Nanobody variants against an Arthrobacter ABM domain-containing protein

The site on this ABM domain-containing protein from Arthrobacter posed a problem of mixed chemistry. Its helices, loop and strand presented nonpolar side chains alongside polar and charged groups, and any partner covering such a surface has to fit its shape while compensating for the water it displaces. All structures and outcomes described here were computed from predictions of the interface, and none was measured.

Target sequence: MRSSCWSDVPLPRKKPKLILEHATLTIRPDGHEAFLAAFPQIRAHLVASRGCRSVDLYPSVDREDVYLLRVAWDTLEDHTEVFPGSEHGRAVLAELQDHVQSLDIVHFGGVPVSTSA

Starting nanobody sequence: QLQLVESGGGLVQAGGSMRLSCAASGTISYYVVGWHRQAPGKQRELVAKIELKAPSYDDSVKGRFTISRDNTKNTVYLQMNSLKVEDTAVYYCAAENILLSNIRYWGQGTQVTVSS

Predicted structure:
């Protein structure tokens, strides 16, 4: 019978680090009003998603067809693996597909490089 | 890992039409899917892509080529009309994950030959 000096006590789960999704949305030329009207529903689905901490939408100041959707996530996998297969992820895609011409998504870590701030 | 298989290529007379298909091994609704082509001695170039429901085209094919997708069949199509000899190339399907844009998958390619 194996008796281990090593405890099977689980290691403390690593505290989630903030992951910042920056999604640059290019809206179809005639789709801005419809997109903005749909955004509250998109936001509600994102806010309800596992690991989502905040959702903000900013208009571009130098490109009138562009918005930044900024979403904070507990982990990268909450966005890239869990969200797409969830009812919320499918609902967001369904809302976006008729308004958005293109997406450019980049994820950033939540720890600033400068560290002196 | 997503696998892509192109089909529908072959020989066609100038002015003719041809439809290429790109069948994916899994769900493609979260992918930008594009058609690239490489003529002999030339670099591979993007011809058309579709992101969500939004297609875009290289100027050389606008009005002649139409890209479309069927998410229920995990398939993307390229309808090529008014074909020209300069459209002769190997056509490749490529898919890039919208959520992880640095990951791209390629098919093996299908030959399109347009004869005068």
């Amino acid at each position: 019978m194996r008796s281990s000096c090593w405890s099977d006590v689980p290691l403390p789960r690593k505290k989630p680090k903030l992951i910042l999704e920056h999604a640059t949305l290019t809206i179809r030329p005639d789709g801005h009003e419809a997109f903005l009207a749909a955004f509250p529903q998109i936001r509600a689905h994102l806010v309800a998603s596992r690991g989502c901490r905040s959702v903000d939408l900013y208009p571009s100041v130098d490109r009138e067809d562009v918005y930044l959707l900024r979403v904070a996530w507990d982990t990268l996998e909450d966005h890239t693996e869990v969200f797409p297969g969830s009812e919320h992820g499918r609902a967001v895609l369904a809302e976006l597909q008729d308004h958005v011409q293109s997406l450019d998504i980049v994820h950033f870590g939540g720890v600033p490089v400068s560290t002196s701030a | 890992q997503l696998q892509l298989v192109e089909s529908g290529g072959g020989l066609v007379q100038a002015g003719g039409s041809m439809r290429l298909s790109c069948a994916a091994s899994g769900t493609i609704s979260y992918y930008v899917v594009g058609w690239h082509r490489q003529a002999p001695g030339k670099q591979r170039e993007l011809v058309a892509k579709i992101e969500l429901k939004a297609p875009s085209y290289d100027d050389s094919v606008k009005g002649r080529f139409t890209i479309s997708r069927d998410n229920t069949k995990n398939t993307v199509y390229l309808q090529m009309n008014s074909l020209k000899v300069e459209d002769t190339a190997v056509y490749y399907c490529a898919a890039e994950n919208i959520l992880l844009s640095n990951i791209r998958y390629w098919g093996q390619g299908t030959q399109v030959t347009v004869s005068s």

Residues were numbered sequentially along each chain, without an antibody numbering scheme. Every mutation was in the nanobody, and each design was compared with the parent sequence, meaning the best design up to that point.

The first design combined L52->Y and K53->I in CDR2. L52 had packed against target L93, Q97 and V100, while K53 had touched target Q97 and formed a salt bridge with target D98 and a backbone hydrogen bond to target R28. Predicted binding was greatly reduced, and no reliable complex emerged. Crowding by the tyrosine ring, loss of the charge pair, or both may have been responsible.

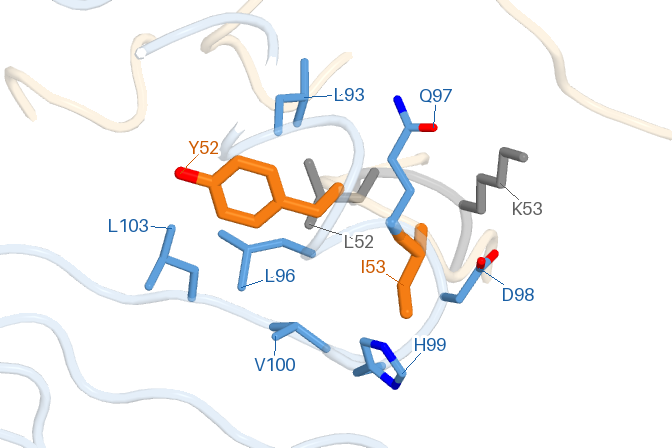
Mutations L52->Y and K53->I, with old side chains in gray, new ones in orange, and target residues including L93, Q97, D98 and V100 in blue. The close-ups each come from a single predicted structure, whose polar contacts are dashed; a bond that most other predictions lack is treated as absent in the text.

The next design paired L52->V with S101->I in CDR3. L52 had rested on the patch around target L93, whereas S101 had only grazed target I105. Predicted binding fell sharply, leaving the nanobody's placement uncertain. Valine may have been too short to fill the leucine's space, although the added bulk at position 101 could also have contributed.

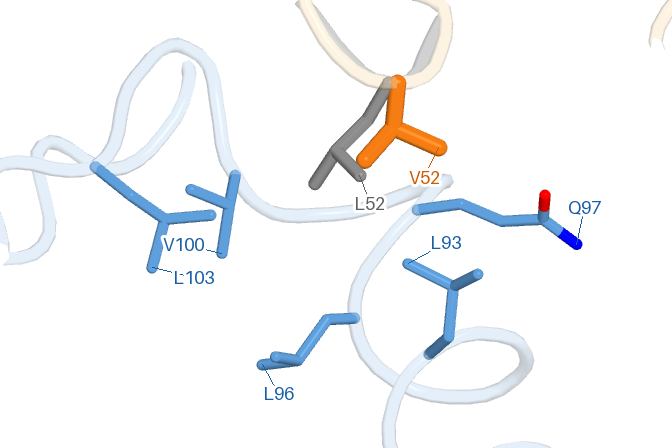
L52->V laid onto the parent's pose, near target L93, Q97 and V100.

Y30->D replaced a CDR1 tyrosine that had packed against target P84 and L93 and hydrogen-bonded to that proline's backbone. The result was a large reduction in predicted binding, with no dependable pose. A short, charged aspartate was probably a poor substitute for a broad ring lying on nonpolar surface.

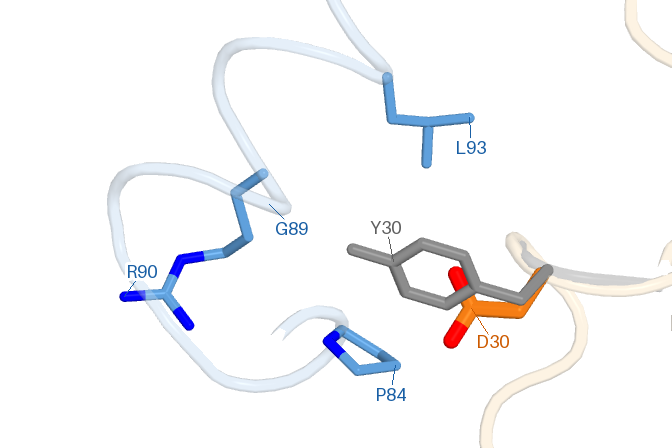
Y30->D laid onto the parent's pose, near target P84, R90 and L93.

S29->V and L100->F were introduced together. S29 had made glancing contact with target L93, and L100 had leaned on target T80. Predicted binding was much reduced, and the complex could not be modelled with confidence. Both mutations added bulk that might have displaced a loop, but their effects could not be separated.

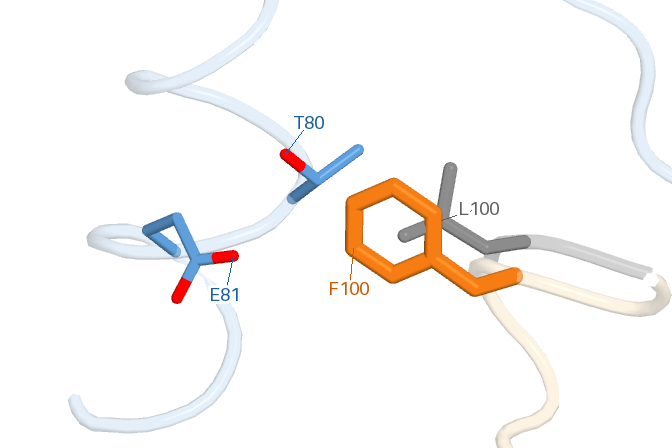
L100->F beside target T80 and E81.

Another design carried E51->D and L99->D. E51 had lain against target S102 and L103, hydrogen-bonding to the latter's backbone, and L99 had covered target T80 and P84. Predicted binding dropped steeply, and no convincing arrangement was found. The first mutation shortened the reach toward the strand and the second put a charge in place of nonpolar packing, so either could have been costly.

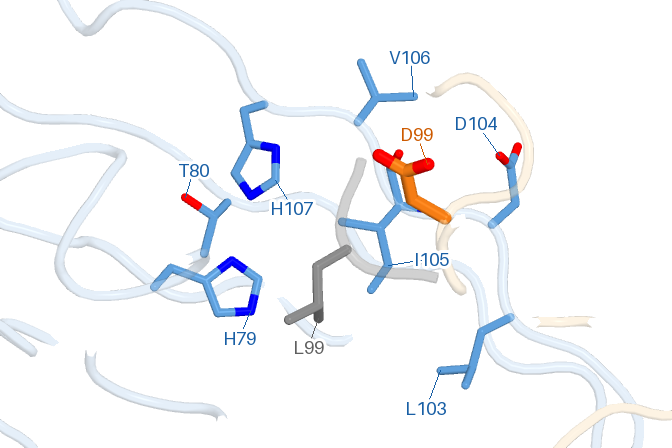
L99->D laid onto the parent's pose, near target H79, T80 and I105.

L52->K changed only the leucine that had contacted target L93, Q97 and V100. This greatly reduced predicted binding and left the pose unresolved. Because the mutation stood alone, it implicated position 52 directly. The likely cause was the expense of stripping water from a charged amine on a largely nonpolar patch.

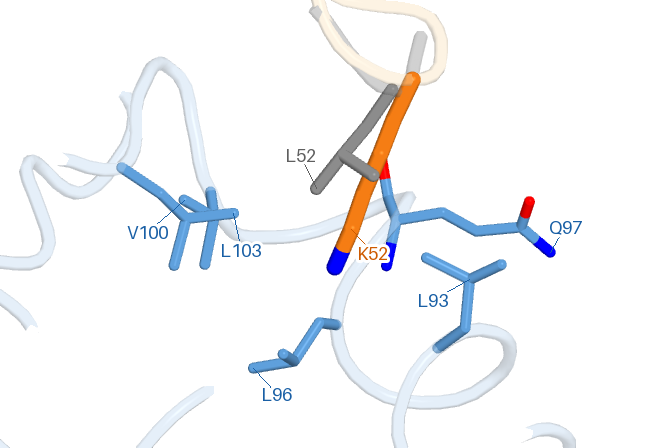
L52->K laid onto the parent's pose, near target L93, L96, Q97 and V100.

Y30->R substituted arginine for the tyrosine over target P84 and L93. Predicted binding was far below that of the parent sequence, and the modelled contacts could not be trusted. Since both a negative and a positive residue had fared badly here, loss of the uncharged ring seemed more important than the sign of the charge.

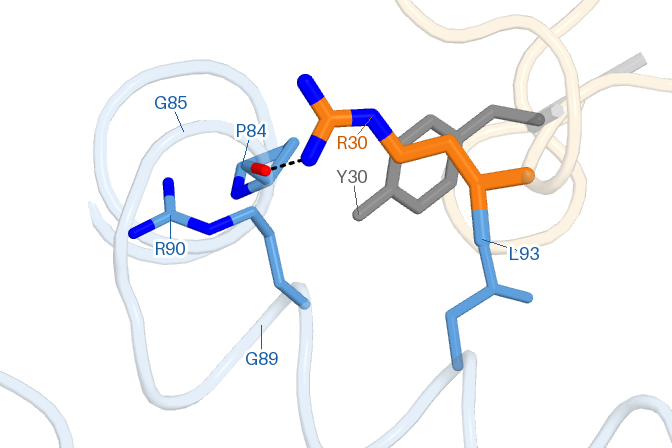
Y30->R near target P84, G89, R90 and L93.

E51->D was then combined with L100->G, altering residues that had touched target S102 and L103, and target T80, respectively. A large loss of predicted binding followed, without a well-defined complex. Aspartate may have fallen short of the strand, and glycine may have made CDR3 too flexible, but neither mutation was tested alone.

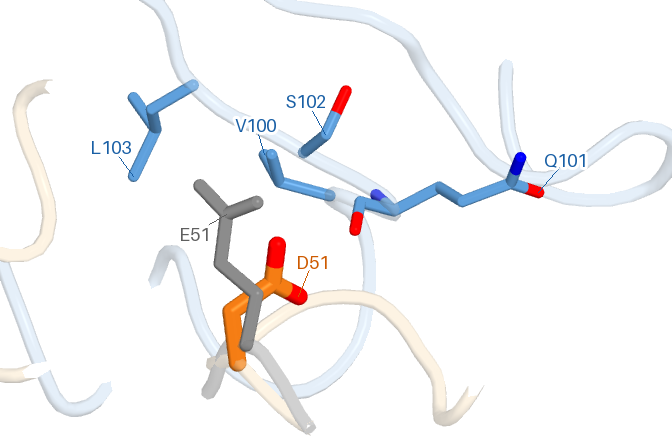
E51->D laid onto the parent's pose, beside target Q101, S102 and L103.

E51->S placed a small polar residue where glutamate had packed along target S102 and L103 and bonded to the backbone. Predicted binding was strongly reduced, and the nanobody had no reliable position on the target. Serine was probably too small to preserve either interaction. The starting nanobody remained the parent sequence.

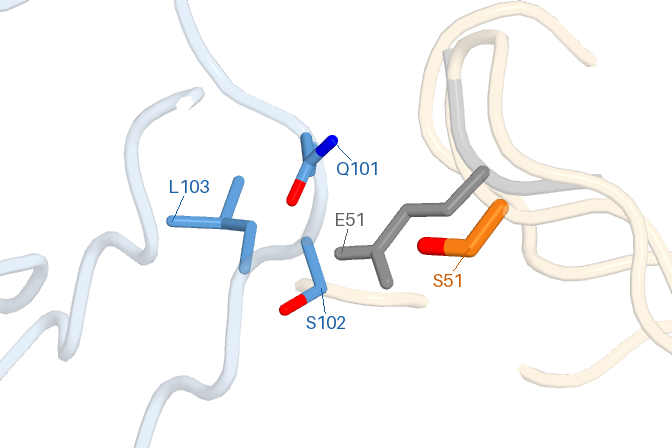
E51->S beside target Q101, S102 and L103.

The following design combined K53->L and L99->Y. K53 had engaged target R28, Q97 and D98, and L99 had rested on target T80 and P84. Predicted binding improved, and both mutations were carried forward. L53 kept only the contact with target Q97, whereas Y99 spread across target H79, T80, F83, P84 and I105. The ring's wider coverage was a plausible source of the gain, although no design isolated it from the change at position 53.

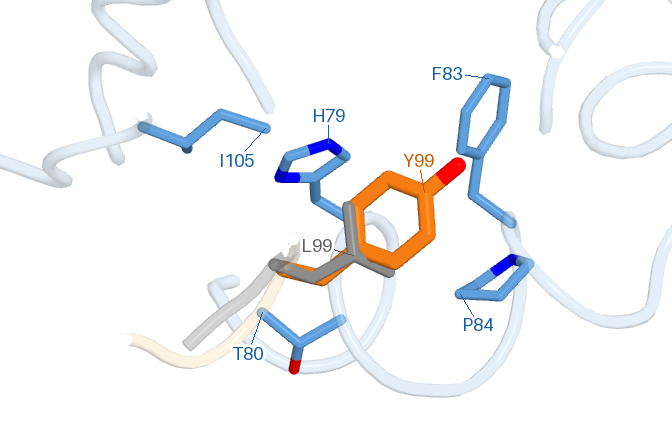
L99->Y among target H79, T80, F83, P84 and I105.

In this new parent sequence, S29->I enlarged a serine that had scarcely reached target L93. Predicted binding declined severely, and no credible pose was obtained. So slight an original contact did not explain the result. Taken with the earlier design containing S29->V, it suggested that a branched nonpolar side chain might distort CDR1.

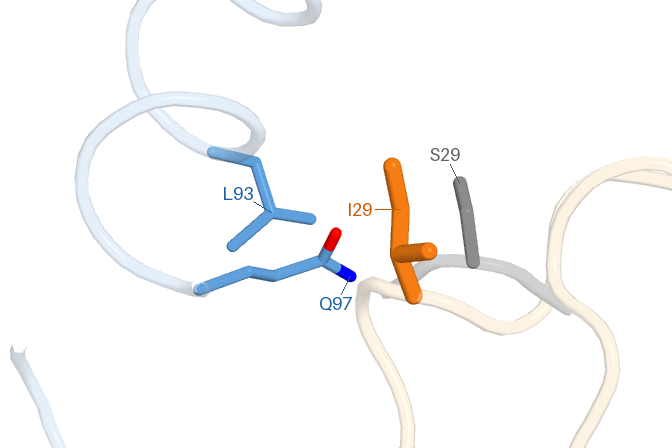
S29->I near target L93 and Q97.

Y30->K and L52->I were applied together. In the parent sequence, Y30 had touched target P84, and L52 had contacted target L93, Q97, V100 and L103. Predicted binding was greatly reduced. K30 still met target P84 and formed a salt bridge with target E81, but I52 no longer reached target V100, and nanobody A54 lost its contact with target Q101. The new charge pair apparently did not make up for the missing ring, the altered CDR2 packing, or both.

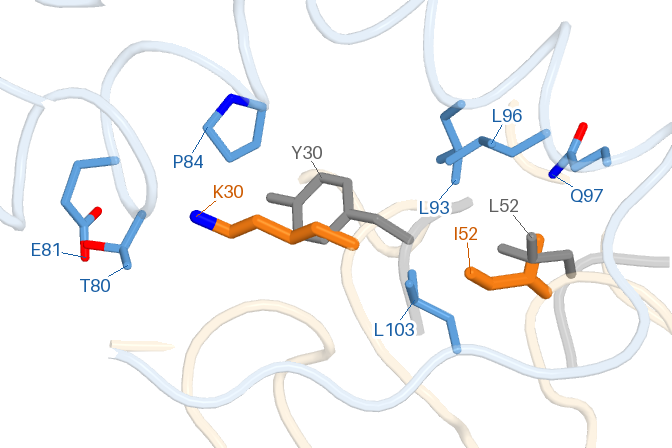
L52->I and Y30->K with target residues including E81, P84, L93, Q97 and L103.

Y30->F and L52->P altered the same two residues, which had lain on target P84 and the patch around target L93, respectively. Predicted binding fell far below the parent's, with the docking left in doubt. Phenylalanine retained the ring, while proline shortened the side chain and constrained the backbone. Proline was therefore the likelier cause, though the pairing left this unproven.

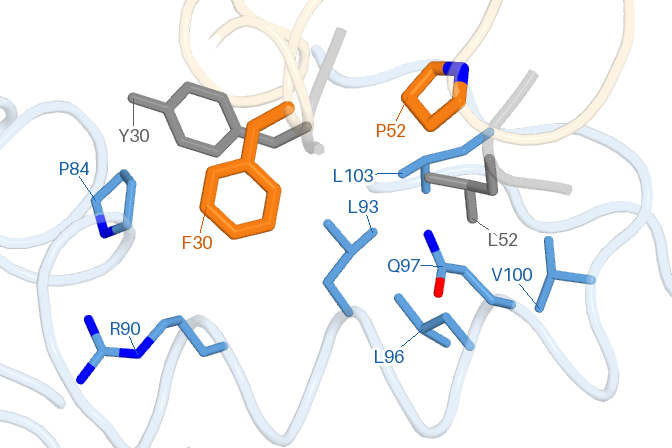
L52->P and Y30->F with target residues including P84, L93, Q97 and V100.

E51->L replaced the glutamate that had packed against target S102 and hydrogen-bonded to the backbone of target L103. The mutation improved predicted binding and entered the parent sequence. L51 packed against both target residues, although neighboring nanobody L52 lost contact with target V100 and L103. Set beside the serine and aspartate designs, this suggested that position 51 needed enough hydrocarbon to cover the strand and could do without the hydrogen bond. Leucine may also have avoided the cost of partly burying a carboxylate.

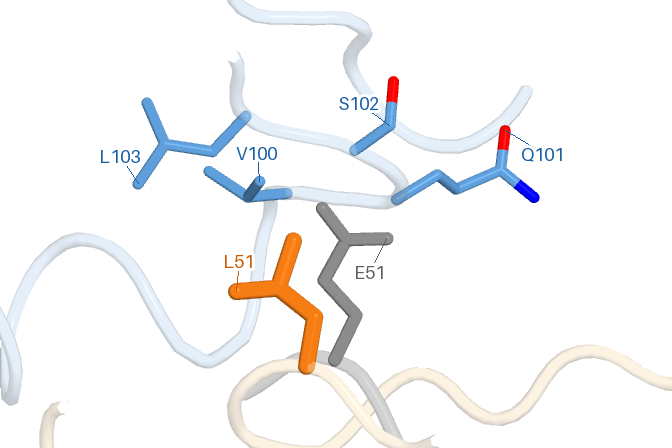
E51->L beside target V100, Q101, S102 and L103.

Y99->H exchanged the ring that had spanned target H79, T80, F83, P84 and I105. The reduction in predicted binding was large, and no trustworthy interface remained to inspect. Histidine is smaller than tyrosine and more polar than either tyrosine or leucine, so this position probably depended on nonpolar surface more than on aromaticity alone.

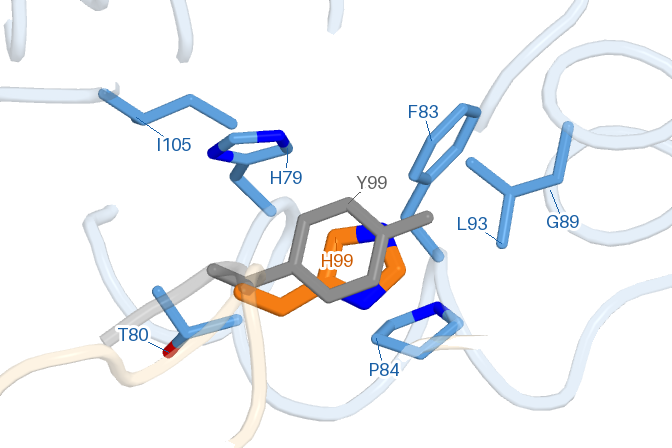
Y99->H laid onto the parent's pose, among target H79, T80, F83, P84 and I105.

L53->K and L100->D changed two leucines that had rested on target Q97 and T80, respectively. Predicted binding was improved, and this design became the parent sequence. K53 kept the contact with target Q97 and regained the salt bridge with target D98, while D100 only brushed target T80. The charge pair may have helped, and aspartate may have suited a position near solvent, but their shares of the gain were unknown.

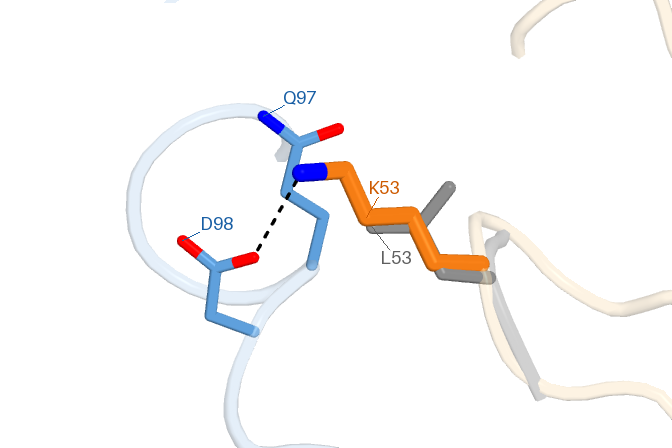
L53->K beside target Q97 and D98.

K53->T was paired with I98->M. K53 had contacted target Q97 and paired with target D98, and nanobody I98 had packed against target L93. Together the mutations sharply reduced predicted binding. T53 exchanged both contacts for a hydrogen bond to target R28, and M98 touched target L103 as well as L93. Loss of the salt bridge seemed an incomplete explanation, since designs with L53 had fared well without it. Lost packing on target Q97 or the flexibility of methionine may also have mattered.

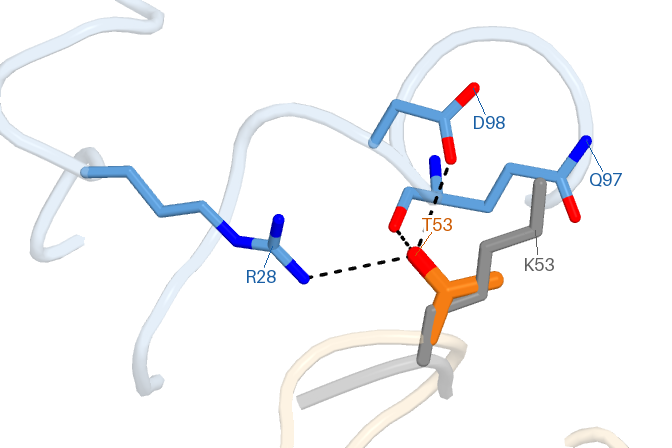
K53->T near target R28, Q97 and D98.

The best design overall carried E51->L, L99->Y and L100->D, with position 53 returned to its original lysine. Its predicted binding was greatly improved over the starting nanobody, and its interface was modelled with confidence.

Final nanobody sequence: QLQLVESGGGLVQAGGSMRLSCAASGTISYYVVGWHRQAPGKQRELVAKILLKAPSYDDSVKGRFTISRDNTKNTVYLQMNSLKVEDTAVYYCAAENIYDSNIRYWGQGTQVTVSS

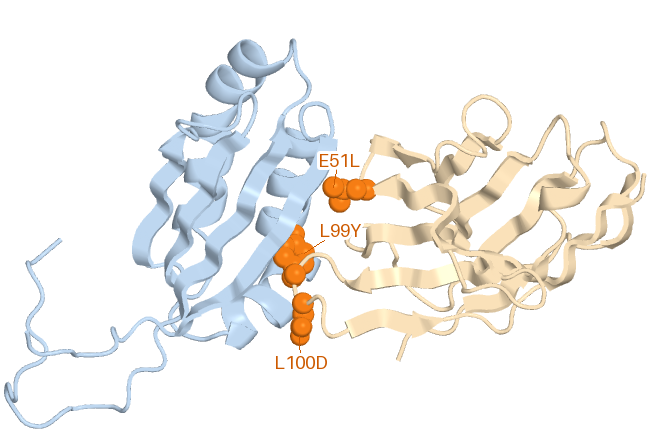
The whole final complex, with the target in pale blue, the nanobody in pale orange, and side chains that differ from the start as orange spheres.

For this target, the predictions favored a closely fitted, mostly nonpolar interface carried by nanobody positions 30, 51, 52 and 99. They favored tyrosine at 99 across target H79, T80, F83, P84 and I105, and another tyrosine at 30 against target P84. Leucine was preferred at 51, along target S102 and L103, and at 52, against target L93, L96 and Q97. Around this core, nanobody A54 met target Q101 and nanobody I98 met target L93. Position 53 was best served by a side chain that reached target Q97, with lysine also pairing with target D98, and position 100 accepted aspartate.

The predictions disfavored charge at nanobody positions 30 and 52, serine at 51, histidine at 99 and isoleucine in place of the small serine at 29. Every other replacement of L52 also accompanied a large predicted loss, as did aspartate at 51 or 99, although those mutations were seen only in pairs.